Designing a minibinder against a Daphnia LRAT domain-containing protein

Our target was an LRAT domain-containing protein from Daphnia: MDSISLNADSWTGKLVFTEFDHKGSACIRSEWTHSCLRTDLLMGEICANNNITVIRLYKEHVNPVTSELVHHAFVVFKTESRWKYSIERNKTCITLQRSKCLNDILHAACGGFADTSEQKGKGSIGKVVHFLWRNNYLGEHYHPLRSNCIQFASRIFRAFSIQSDALPIHVCDSSDDDPDNYEC

We started from this minibinder: GLDEAETRFNRDDLLAVFRELRRRYPDDARFREVFDVRRRAFLRQNRDWPGYANLEAAWALVERELFG

All the structures and binding outcomes here were predicted by computer, and none was measured.

The first step changed the binder from E to S at position 6, in helix 1, and from W to L at position 49, in a loop. The pair was predicted to be severely damaging. E6 had made a hydrogen bond to the target's H143 and a salt bridge to its R146, while W49 had rested against target D9, Y142, H143 and P144. The variant could not be placed reliably on the target, and we could not divide the blame between the changes.

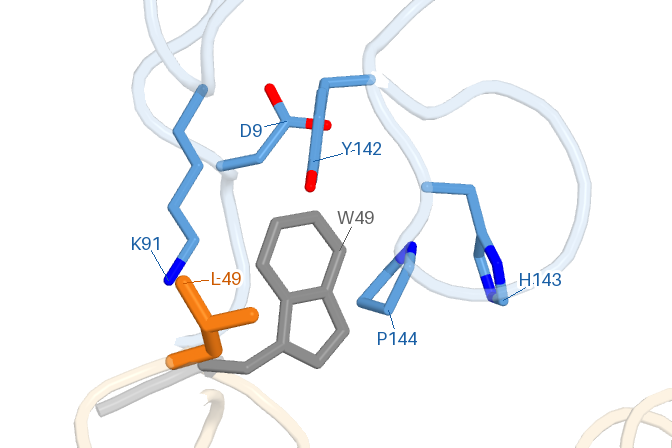
W to L at position 49, overlaid on the earlier pose, with the old side chain gray, the new one orange, and target D9, K91, Y142, H143 and P144 blue. The close-ups each come from a single predicted structure, whose polar contacts are dashed; the text goes by what most predictions agree on, which may be fewer bonds.

Back on the starting design, step two changed F to R at position 9, in helix 1. This was computed to be favorable, and it was carried forward. The phenylalanine had only grazed target R146, whereas the arginine lay against it. That brought two positive charges together, but arginines can stack their flat ends, and perhaps the packing outweighed the repulsion. Elsewhere, binder W49 lost touch with target D9.

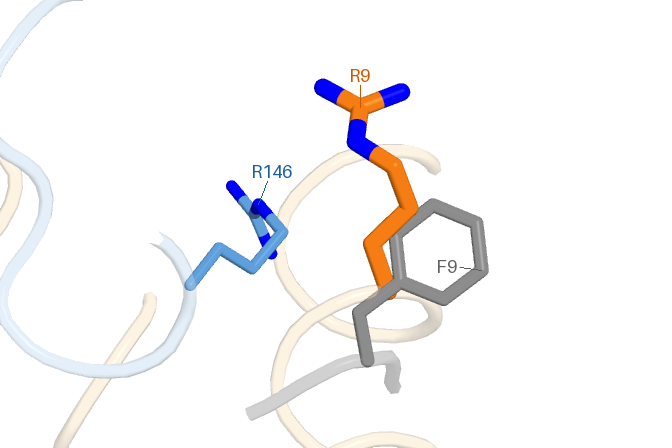
F to R at position 9, beside target R146.

Step three changed the next residue along, N to D at position 10, and predicted affinity was lower. The asparagine had hydrogen-bonded to target H143 and R146. The aspartate kept the contact with target L145, but traded those bonds for a salt bridge to R146, and the binder shifted. An amide can both donate and accept hydrogen bonds, which may have mattered more here than an opposite charge.

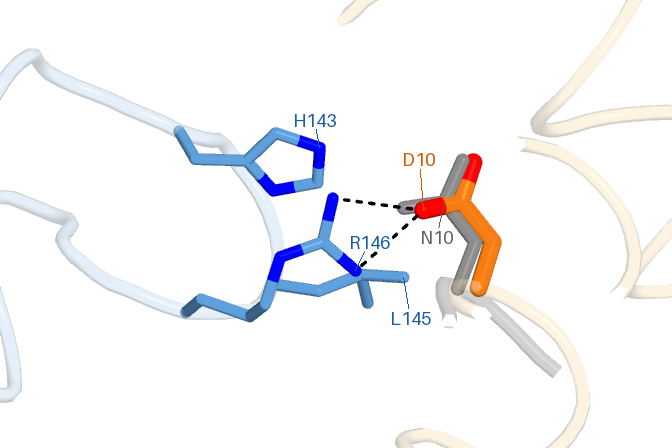
N to D at position 10, with target H143, L145 and R146.

In step four, E to W at position 6 was expected to reduce affinity sharply. No dependable bound structure emerged. A bulky, neutral ring could not reproduce the glutamate's salt bridge to target R146, and it probably gave up the hydrogen bond to H143 too.

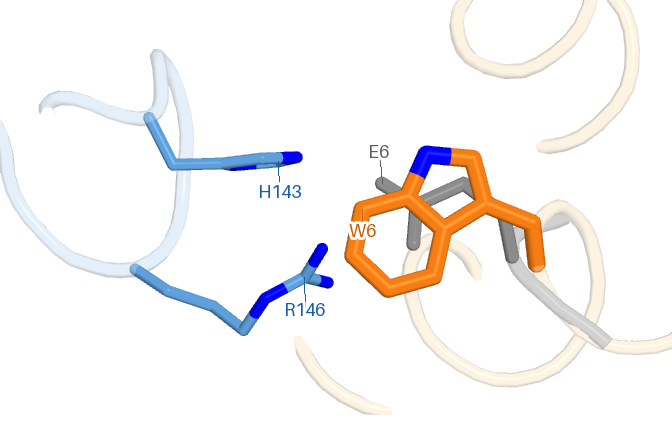
W in place of E at position 6, overlaid on the earlier pose, with target H143 and R146.

Step five combined L to P at position 14, in helix 1, with F to N at position 42, in helix 2. The result was computed to be highly unfavorable. Both original side chains had leaned on target L145, and F42 on P144 as well, but the variant's placement was uncertain. Proline tends to break helices and asparagine is a poor partner for a greasy surface, so either could have been responsible.

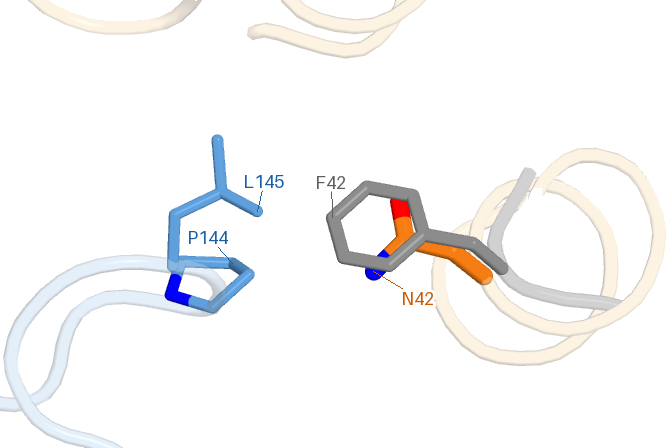
F to N at position 42, overlaid on the earlier pose, with target P144 and L145.

Step six, E to N at position 6, was predicted to be damaging. The shorter, uncharged side chain lost the bonds to target H143 and R146 and merely brushed target S5. Being polar was apparently not enough without the glutamate's reach or charge.

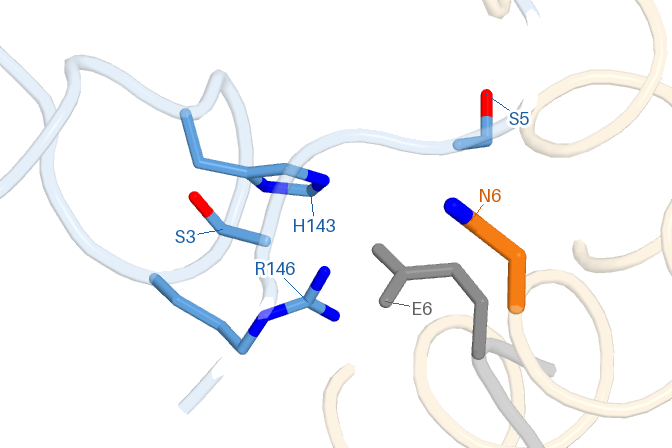
E to N at position 6, with target S3, S5, H143 and R146.

Step seven changed W to T at position 49, and predicted affinity was lower than for the best design so far. The tryptophan had spanned target Y142, H143 and P144, of which threonine kept only P144. The binder moved, T49 hydrogen-bonded to target K91, and binder P50 met target D9. Those gains seemingly did not make up for the broad ring.

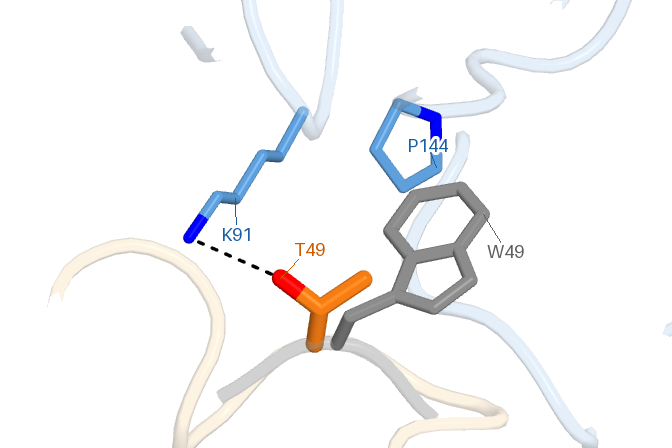
W to T at position 49, with the old binder overlaid on the new pose, near target K91 and P144.

Step eight paired E to D at position 6 with N to W at position 10. Together they were expected to reduce affinity greatly. E6 and N10 had both bonded to target H143 and R146, and the variant had no trustworthy pose. The shorter acid may have fallen short, or the tryptophan may have crowded the site.

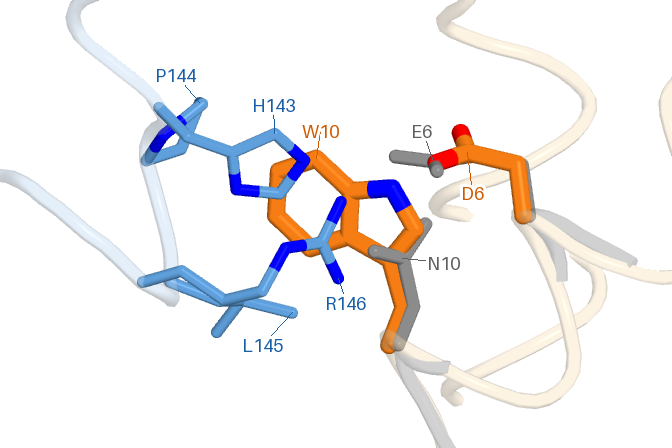
N to W at position 10 and E to D at position 6, overlaid on the earlier pose, with target H143, P144, L145 and R146.

Step nine changed Q to Y at position 45, in helix 2. It was predicted to be tolerated, with no clear gain, and was not kept. The glutamine had touched target H71 and hydrogen-bonded to its backbone. The tyrosine kept the packing and lost that bond, while its own backbone bonded to target K91, plausibly an even trade.

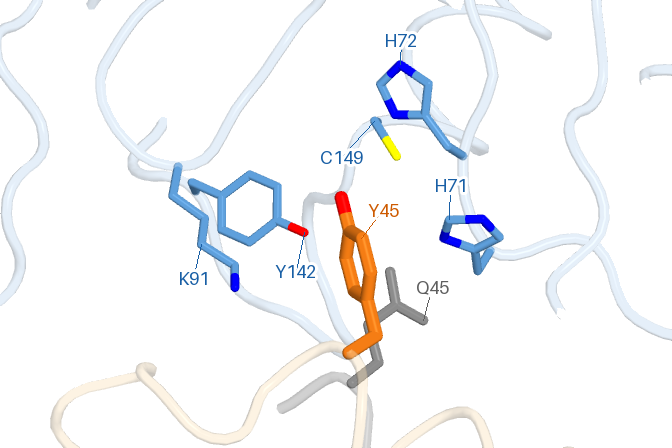
Q to Y at position 45, with target H71, H72, K91, Y142 and C149.

Step ten brought V to I at position 17, in helix 1, and W to Y at position 49. Predicted affinity was about the same, and neither change was retained. Position 17 had no lasting contact with the target before or after. In a shifted pose, Y49 held on to target P144 but left Y142 and H143. Threonine had also touched P144, so perhaps an aromatic ring mattered, though the double change left that open.

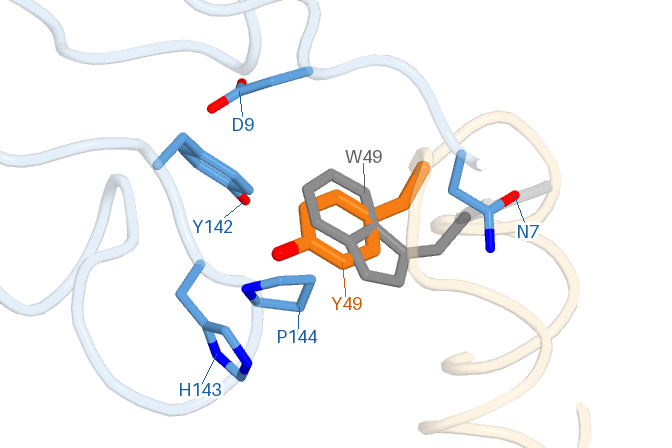
W to Y at position 49, with target N7, D9, Y142, H143 and P144.

In step eleven, Q to H at position 45 was computed to be roughly neutral, and glutamine stayed. The binder shifted, and the histidine only skimmed target H71 and K91. The glutamine's hydrogen bond to H71 therefore looked dispensable.

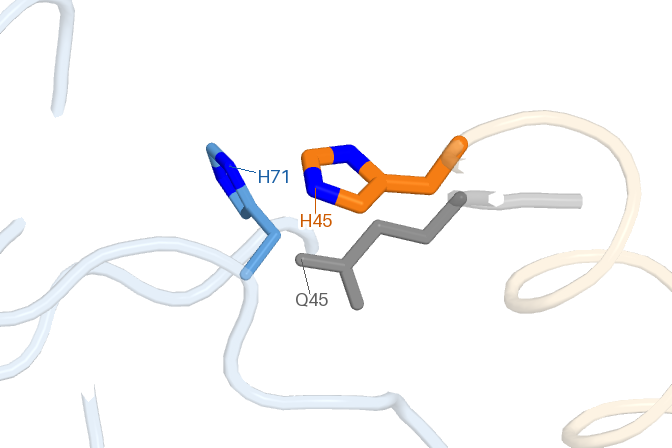
Q to H at position 45, beside target H71.

Step twelve changed D to S at position 13, in helix 1, and V to E at position 37, in helix 2. The pair was predicted to be advantageous, and both joined R9 in the best design so far. The serine stayed against target L145 but gave up the aspartate's packing and salt bridge with R146. At position 37, a nonpolar contact with target L69 gave way to a hydrogen bond to target S67. Binder W49 also regained target D9, while binder Q45 and L55 stopped packing against target H71 and P144, respectively. The new hydrogen bond may have helped, but neither change was tried alone.

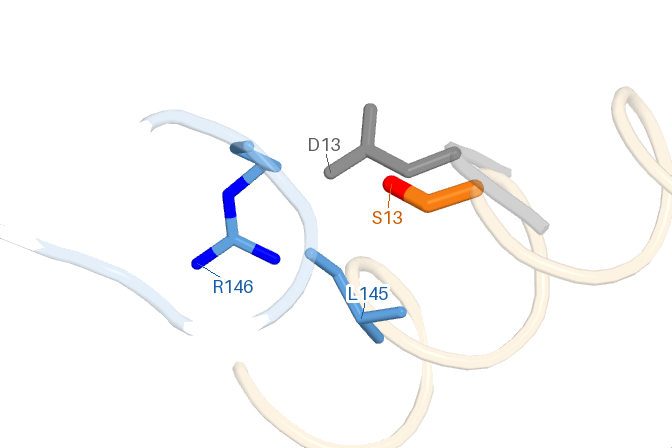
D to S at position 13, with target L145 and R146.

From that design, step thirteen changed E to Q at position 37, which was computed to be unfavorable. The glutamine lost the bond to target S67 and scarcely reached E68 and L69. As the binder moved, its Y25 and Q45 lost hydrogen bonds to target E68 and K91, respectively, and its W49 left target D9. Since glutamate and glutamine are close in size, this suggested that the charged group helped hold the pose.

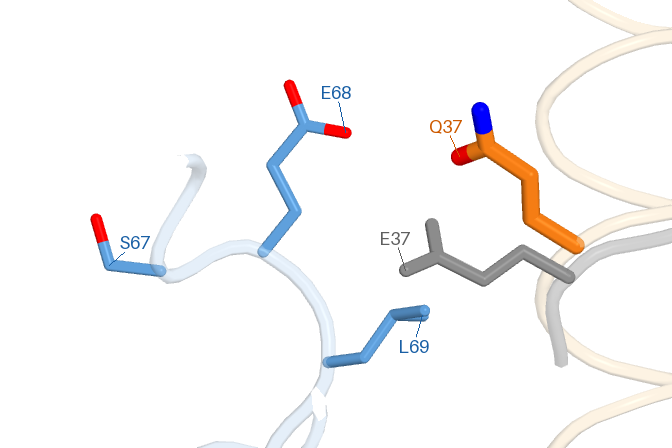
E to Q at position 37, with target S67, E68 and L69.

Step fourteen, Q to E at position 45, was predicted to be tolerated but was not adopted. The glutamate rested against target H71 instead of bonding to its backbone, and kept the backbone bond to target K91. The pose shifted, and binder Y25 and E37 lost their bonds to target E68 and S67. So those two bonds alone could not explain the previous step's outcome.

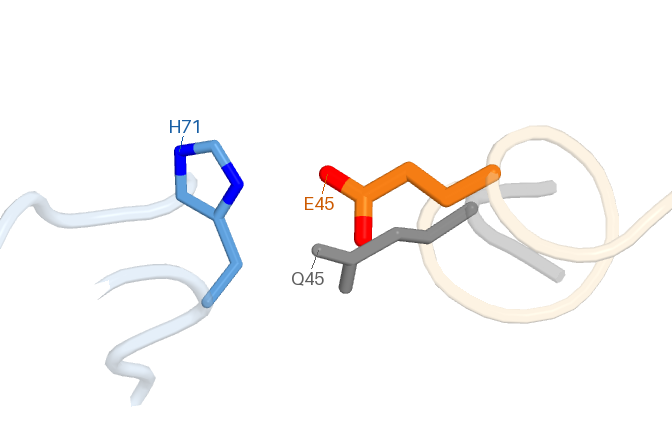
Q to E at position 45, beside target H71.

Step fifteen combined E to R at position 37 with Q to Y at position 45, and was expected to reduce affinity. The arginine lost the bond to target S67 and made only glancing contact with T66 and E68. The binder shifted, and its Y25 let go of target E68, while Y45 lay against target H71 and bonded to its backbone. Tyrosine had been tolerated in an earlier design, so the charge reversal was the likelier cause.

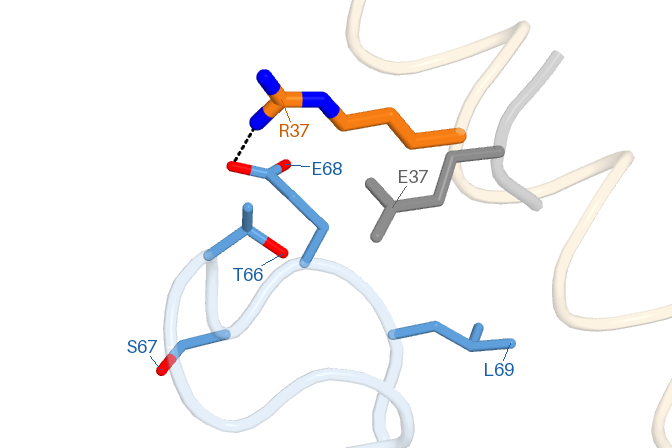
E to R at position 37, with target T66, S67, E68 and L69.

The best design overall came from step twelve: GLDEAETRRNRDSLLAVFRELRRRYPDDARFREVFDERRRAFLRQNRDWPGYANLEAAWALVERELFG

It carried F to R at position 9, D to S at position 13 and V to E at position 37. Its interface was modelled with confidence, and its predicted affinity was much higher than the starting design's.

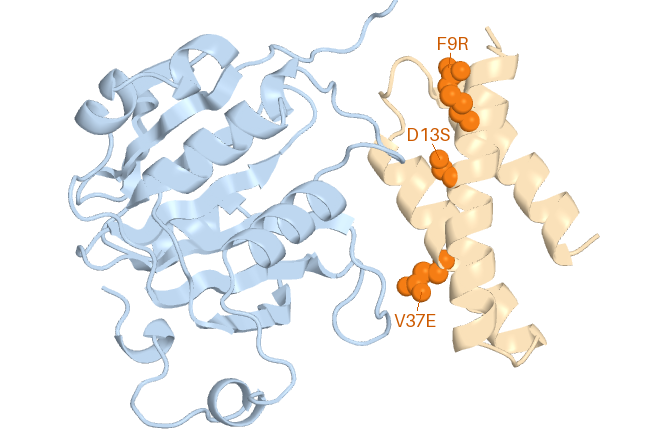
The whole final complex, with the target pale blue, the binder pale orange, and the side chains that differ from the start as orange spheres.

So what did this target want from a binder? The predictions favored a close fit around its loop from Y142 to R146. On the polar side, that meant a long acid at binder position 6 and a neutral amide at 10, facing target H143 and R146, with arginine preferred to phenylalanine at 9. On the nonpolar side, binder L14 and F42 covered target P144 and L145, although they were only changed together, and position 49 appeared to need an aromatic ring. Near target S67, the predictions favored glutamate at binder position 37, which arrived alongside serine at 13. Position 45 accepted several kinds of side chain.

The predictions argued against a neutral residue at 6, aspartate at 10, a small side chain at 49, and removing or probably reversing the charge at 37. The paired changes also gave reason to be wary of bulk at 10, proline at 14 and a small polar residue at 42.